# Side-chain choices for a minibinder against 2-hydroxychromene-2-carboxylate isomerase

This site on bacterial 2-hydroxychromene-2-carboxylate isomerase mixes nonpolar patches, polar loops and charges of both signs. A binder has to cover the greasy parts while compensating any polar group that it pulls out of water.

Target sequence: MKLEFWFEFASTYSYLTAMRLPDEAAKRGIEVTWRPFLLGPIFAAQGLETTPFLVYPMKGRYLLRDMDRRARALGLEFYLPDTFPQNGLLAARVATAALPDPAGMRFCQNVYQAEFAHGQTIADPDVVARCAKDAGLDAEILDRAQTDPVKQALRATTEEALSRGIFGAPSFTVGDELFWGDDRLEDAFDWAAKHG

Starting design, a helical minibinder of 85 residues: GQEDLNRRYREVLEKAEAILAKYPEQVPQSLKDLIELMRRVAASGKATEEDFYDVEIELYFVVFQAPEPPRKEARELLEFALEQI

Predicted structure:
């Protein structure tokens, strides 16, 4: 059974998913494909001028409280960085170049932790390079991430996300079924197990 | 052609520079970084469609990070840039 995990590094709830997904999928015998994409084009296609977090302050405050509860329940640190939403384009390109290698998944986890556990700026190439090195990715990965084939691959994945009706992160797809939100991961697992 | 693509790219760059000049203390660092990148691409005379996609994506982040009033102008620039593709 195969589940696709669609994630964007500016997404708070995707951090929770990214940290728990490998172990939880393994326990269920479910294969997961990690799909980095970009929310900017998705939001623009829906007519949003900025992220919902910035437009609706009461919902933003609720999100932060909910993130604190959920992170704590998972034993994870969570702090909203001073700069938010962060620019995750370089990180997404490195992820695109590195996945599906297990080091690519470790890289993604390292980036989420740098951002949401350590308050680092993931737009900073030195932060991304550290995350890549600690994950065991080769020294050339950042250069490869900036090549046209990798840029085109991330663009194509983002266009695919839009065409499949993905409107936020994290999202999960199992065949034609779409699940949105970290709190729908268990439903996506159940679907993959039942309809496989 | 290449000359047409370079011209359109420089036009987007000029508009970005105008926003920075108008709001130097309010624009996010992402706009300043984007302008430096665009200057290098424009100087090369070899702008590509992928270079426009880079600009488009970076502008989404500029819009998300910018306060008003520069946010409105960054959004207008993003719309203009999308028309050049």

Every gain, loss and tie below, like every structure, is computed rather than measured. Each variant is made from the best design so far, called the current lead, and compared with it. All the changes fall in the binder's third helix.

## Y60N

The starting design has no reliably modelled position on the target, so binder Y60 has no assignable contacts. Swapping its ring for a small amide gives a comparable predicted binder, and the start remains the current lead.

N60 rests against target G40 in the variant, but that contact brings no clear advantage.

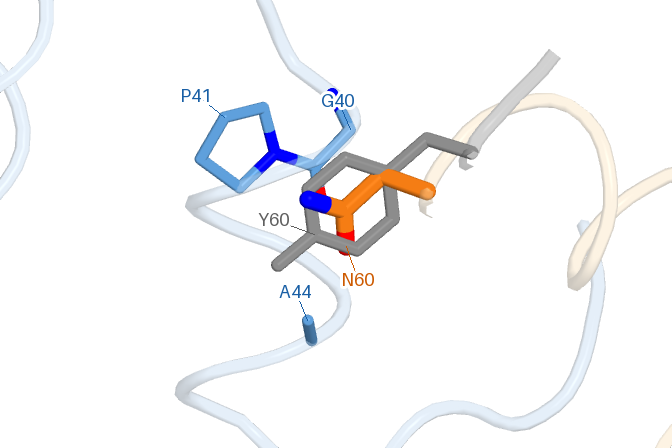
Y60N beside target G40, P41 and A44, with the old side chain gray, the new one orange and target residues blue. These views use one predicted model apiece and draw its polar contacts as dashes; some don't hold up in repeat predictions, and the text doesn't count them.

## Y53L on the starting design

Binder Y53, whose partners are likewise uncertain, becomes leucine. The variant is a poorer predicted binder and is dropped.

It also lacks a dependable placement. Leucine keeps hydrophobic character but gives up the ring and hydroxyl, so either might matter.

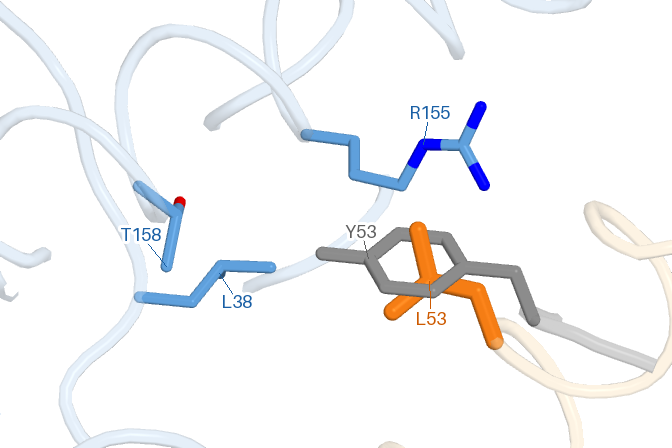
Y53L with target L38, R155 and T158.

## Y53V

Valine replaces the same binder tyrosine, again with no contacts to compare against. This too is a poorer predicted binder than the start.

Its position on the target stays unresolved. Valine is short and less comfortable in a helix, although the leucine result suggests that losing tyrosine is the shared problem.

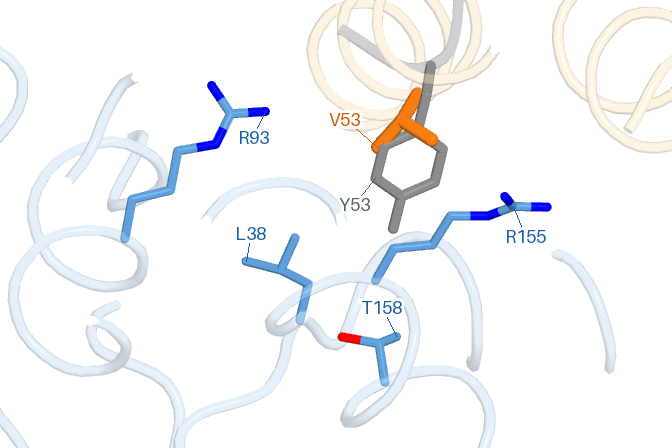
Y53V with target L38, R93, R155 and T158.

## F64W

Binder F64, which has no defined contacts in the start, grows into tryptophan. The result is a better predicted binder and becomes the current lead.

The complex now has a credible arrangement, with W64 lying against target G40, F43, T50, T51 and P85. The broad indole probably spans the space between a target helix and the nearby loops more fully than a phenyl ring can.

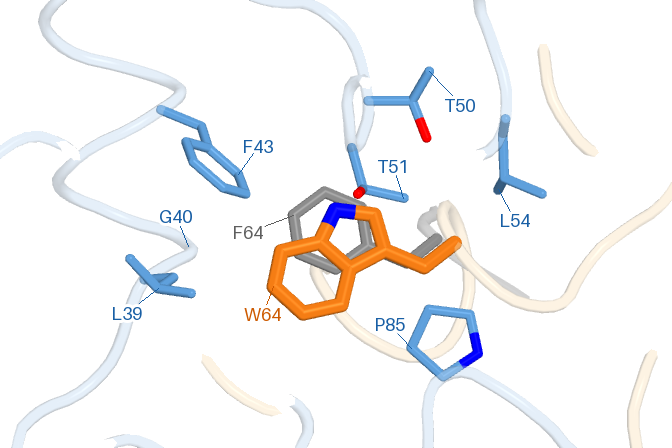
F64W among target L39, G40, F43, T50, T51, L54 and P85.

## D54W

In the current lead, binder D54 forms salt bridges with target R93 and K151. Putting tryptophan here makes a far poorer predicted binder, so D54 stays.

The variant cannot be placed with confidence. A neutral indole offers these basic residues no countercharge, which is the likely cause, and its bulk may add to the trouble.

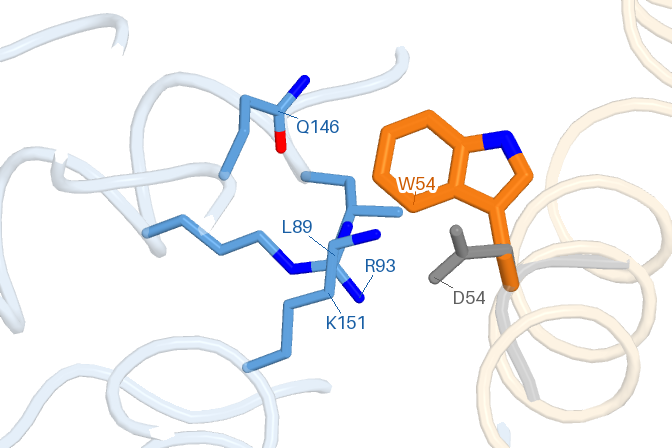
D54W overlaid on the current lead's pose, with target L89, R93, Q146 and K151.

## Y53L on the F64W background

Leucine is tried again at binder position 53, where the tyrosine can now be seen leaning on target R155. This time the variant is a much poorer predicted binder, and Y53 is retained.

No trustworthy binding mode remains. An aromatic face can lie against arginine's flat, charged guanidinium group, an interaction that leucine presumably cannot reproduce.

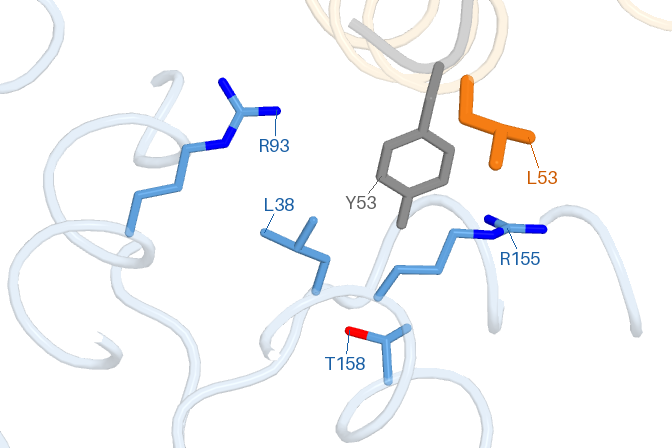
Y53L with target L38, R93, R155 and T158.

## E50R

Binder E50 touches target Q152 and forms a salt bridge with R155. Reversing its charge with arginine yields a far poorer predicted binder, which is set aside.

The model no longer settles on a placement. Repulsion is a plausible reason, since the change brings a long cation close to target K151 and R155.

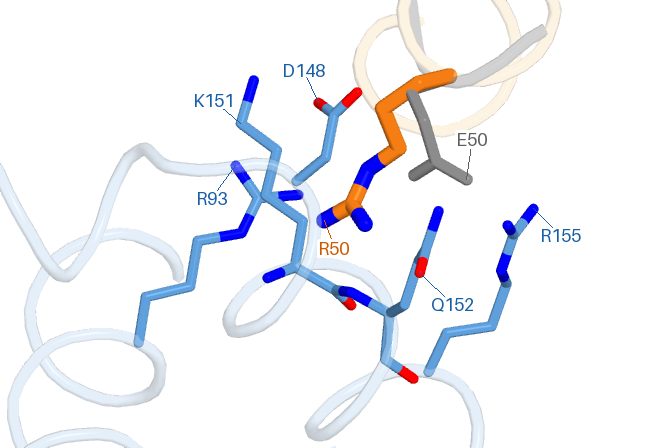
E50R superimposed on the current lead's pose, with target R93, D148, K151, Q152 and R155.

## W64P

Proline replaces binder W64, the side chain contacting target G40, F43, T50, T51 and P85. The variant is a poorer predicted binder and is not kept.

Its contacts cannot be read reliably. Proline removes the indole's surface and lacks the backbone NH used in helical hydrogen bonding, so both packing and helix shape may suffer.

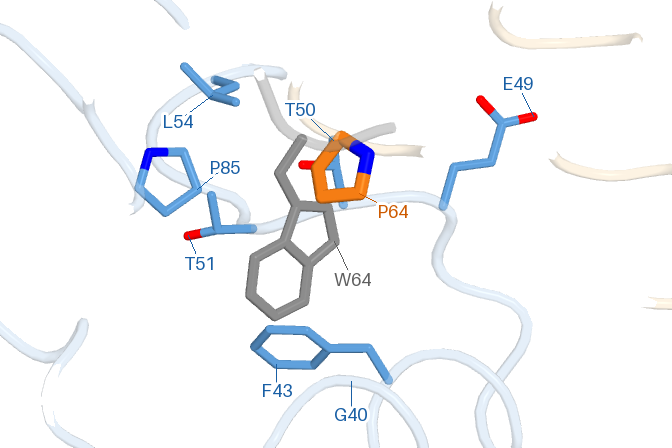
W64P with target G40, F43, E49, T50, T51, L54 and P85.

## E50H

Histidine takes the place of binder E50, next to target Q152 and paired with R155. This is a poorer predicted binder, though the drop is smaller than with arginine, and E50 stays.

The binding geometry becomes uncertain. The missing charge could contribute, or a rigid ring that can pick up a proton may sit badly beside the target's basic residues.

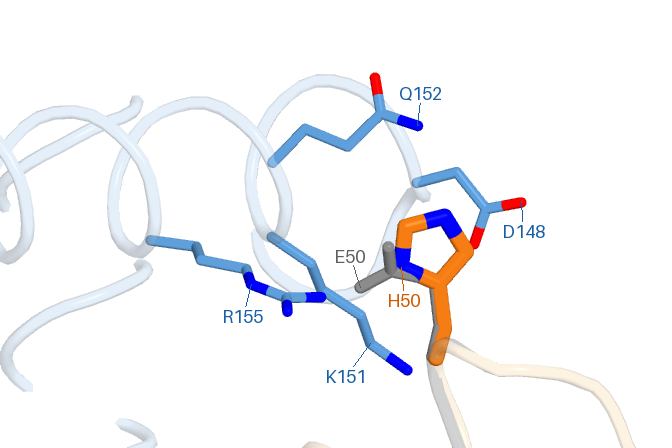
E50H with target D148, K151, Q152 and R155.

## W64T

Binder W64, which reaches from target G40 and F43 across to T50, T51 and P85, is cut down to threonine. A poorer predicted binder results, leaving the current lead in place.

No convincing complex emerges. Threonine has a normal backbone NH, so the simplest explanation shared with proline is the loss of a large packing surface.

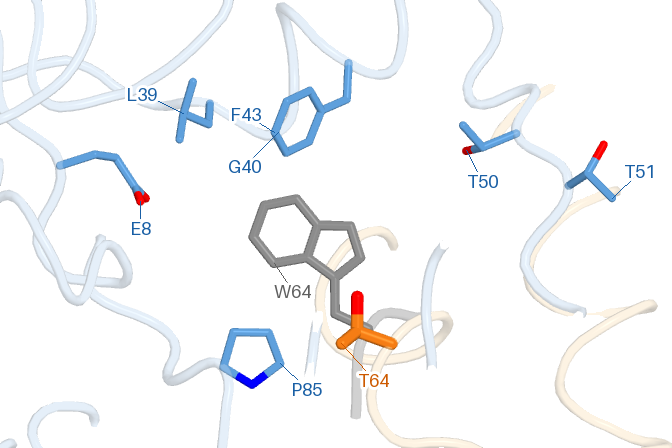
W64T with target E8, L39, G40, F43, T50, T51 and P85.

## E50S

Serine replaces binder E50, removing the side chain that meets target Q152 and R155. The variant is about as good a predicted binder as the current lead, which keeps its glutamate.

S50 only grazes target D148, K151 and Q152, and binder Q65 loses its contact with target T83. The salt bridge at position 50 therefore looks dispensable. Arginine and histidine probably hurt through what they introduce, whether bulk or positive character.

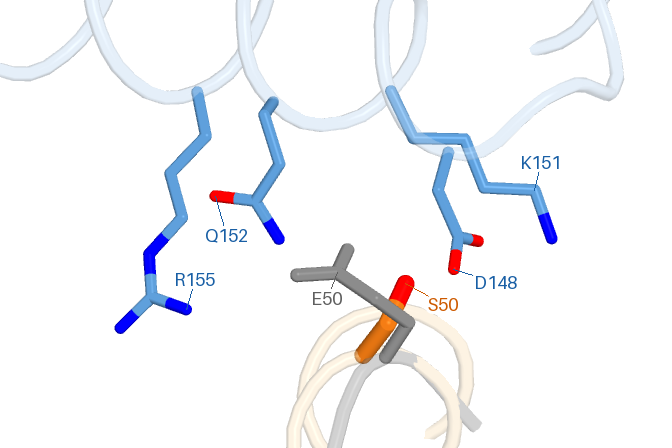
E50S with target D148, K151, Q152 and R155.

## Y53E

Binder Y53, resting on target R155, becomes glutamate. The change produces a far poorer predicted binder and is discarded.

An acid could in principle pair with arginine, but this variant finds no reliable placement. Together with leucine and valine, it suggests that the position needs tyrosine's shape or aromatic face, for which neither charge nor aliphatic surface substitutes.

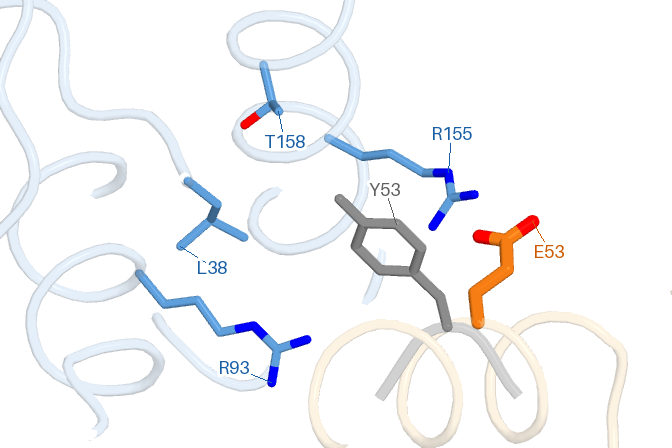
Y53E with target L38, R93, R155 and T158.

## F61Y

Binder F61 lies against target Q86 and N87, and tyrosine adds a hydroxyl to the tip of its ring. The variant is a far better predicted binder, making F61Y+F64W the current lead.

Y61 keeps those loop contacts and gains a hydrogen bond to target E8. The ring probably holds the hydroxyl where the carboxylate can accept it, adding a polar interaction without sacrificing packing.

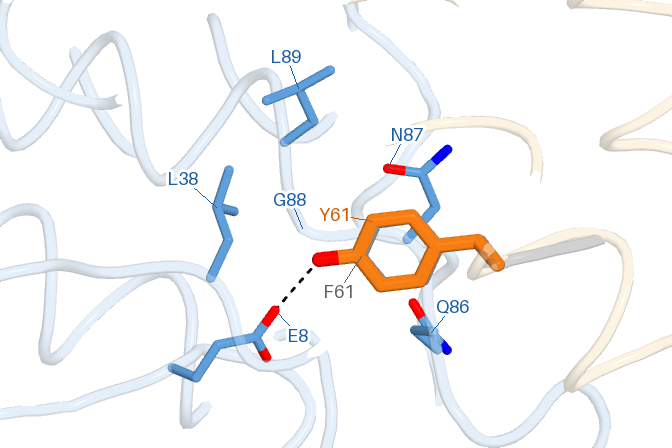
F61Y with target E8, L38, Q86, N87, G88 and L89.

## W64Y

Binder W64 now touches target L39 as well as G40, F43, T50, T51 and P85. With tyrosine in its place, the design is a much poorer predicted binder, so tryptophan stays.

Y64 reaches only target F43, T50 and P85. Elsewhere, binder E58 loses contact with target L89, and R75, in the binder's fourth helix, loses its packing and salt bridge with target E49.

Binder E50 gains contact with target Q152, and binder Y61 gains a hydrogen bond to the backbone of target G88, but these do not compensate. The smaller ring seems to underfill the site and let the interface shift.

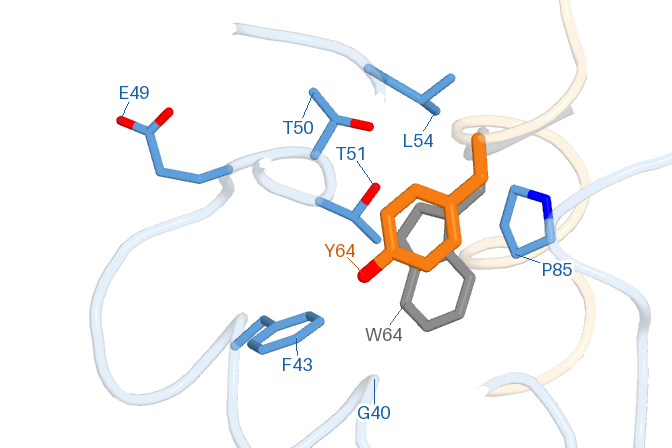
W64Y with target G40, F43, E49, T50, T51, L54 and P85.

## E58H

Binder E58 hydrogen-bonds to target N87 and sits against L89. Histidine here makes neither a better nor a poorer predicted binder to any clear degree, and the current lead stands.

H58 preserves the bond to N87 while giving up the L89 contact. This suggests that the position can do without a negative charge when a hydrogen-bonding group remains.

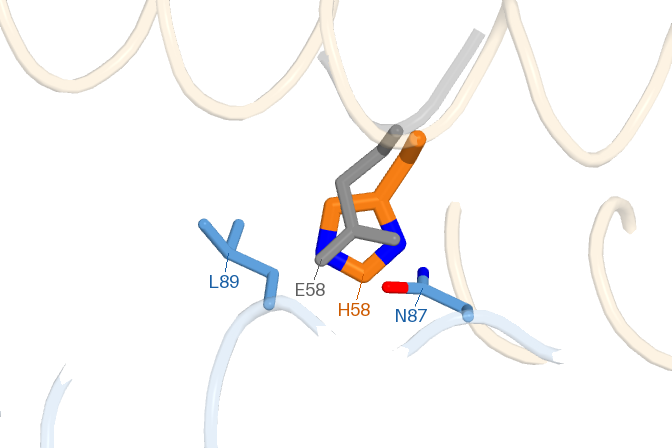
E58H with target N87 and L89.

## Y61M

Methionine replaces binder Y61, which bonds to target E8 and lies along Q86 and N87. The variant is a far poorer predicted binder and is not carried forward.

M61 still touches Q86 and N87, but the hydrogen bond is gone. Binder W64, Q65 and R75 also lose their packing against target T50, T83 and E49, respectively. As with phenylalanine, covering the loop appears insufficient without the hydroxyl.

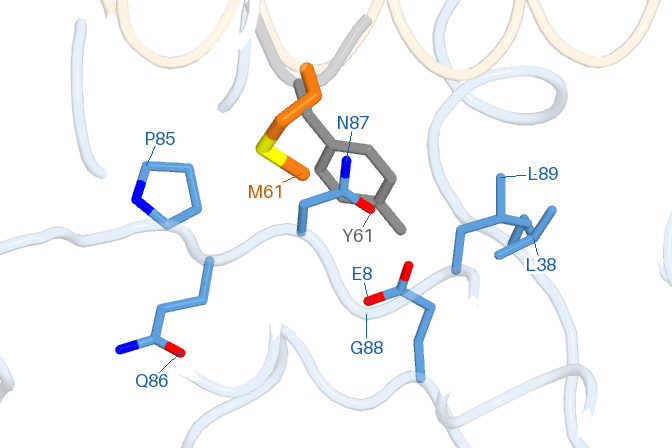
Y61M with target E8, L38, P85, Q86, N87, G88 and L89.

## E58N

Binder E58, the partner of target N87 and L89, is shortened to a neutral asparagine. This gives a better predicted binder, and the change joins the current lead.

N58 keeps the hydrogen bond to N87 and loses the L89 contact. Histidine does the same without a gain, so the contacts do not explain the difference. A compact amide may simply make the bond with less strain.

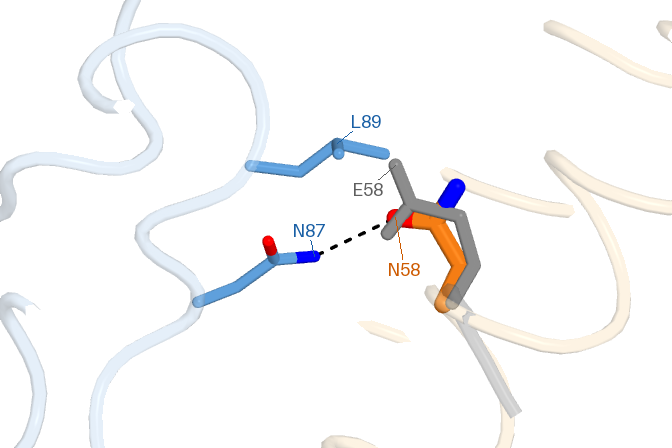
E58N with target N87 and L89.

## D54N

Binder D54, salt-bridged to target R93 and K151, becomes asparagine, which is nearly the same size but uncharged. The outcome is a far poorer predicted binder, and aspartate is kept.

The variant has no dependable position on the target. Because the shape hardly changes, this points to charge much more directly than D54W does.

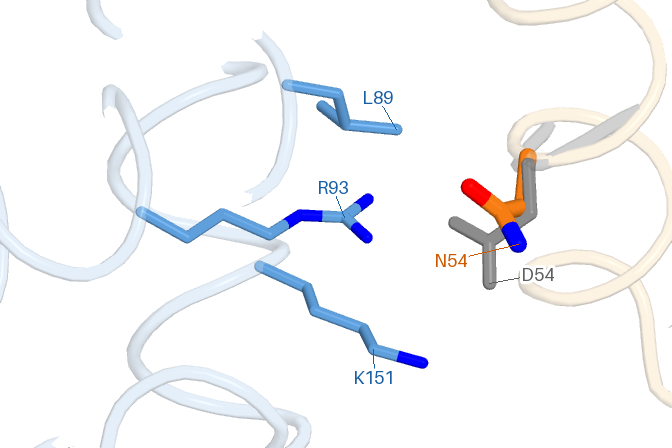
D54N overlaid on the current lead's pose, with target L89, R93 and K151.

## E58N+F61Y+F64W

The best design overall carries these three changes and is a far better predicted binder than the start, with a confidently modelled interface.

Final sequence: GQEDLNRRYREVLEKAEAILAKYPEQVPQSLKDLIELMRRVAASGKATEEDFYDVEINLYYVVWQAPEPPRKEARELLEFALEQI

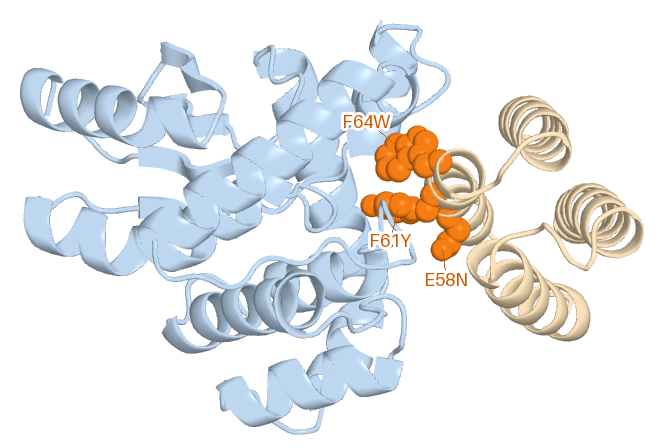
The whole final complex, with the target pale blue, the binder pale orange and side chains that differ from the start as orange spheres.

## What this target wants from a binder

The predictions favor a helix that presents aromatic side chains alongside well-placed polar groups. On the binder, that means tryptophan at 64 to span the surface from target L39 to P85, tyrosine at 61 to hydrogen-bond to target E8, and tyrosine at 53 against target R155. Aspartate is favored at 54 to pair with target R93 and K151, and asparagine at 58 to bond to target N87.

Other binder residues complete the modelled interface. I57 meets target L38, P41 and L89, Q65 touches target T83 and bonds to the backbone of P85, and R75 pairs with target E49. None of these is varied, so their importance is untested. Binder Y60 covers target G40, P41 and A44, though asparagine does about as well there in the starting design.

The predictions disfavor neutralizing binder D54, shrinking W64, removing the hydroxyl at 61, or trading Y53 for an aliphatic or acidic side chain. Binder position 50 accepts glutamate or serine, but arginine and histidine are best avoided so close to target K151 and R155.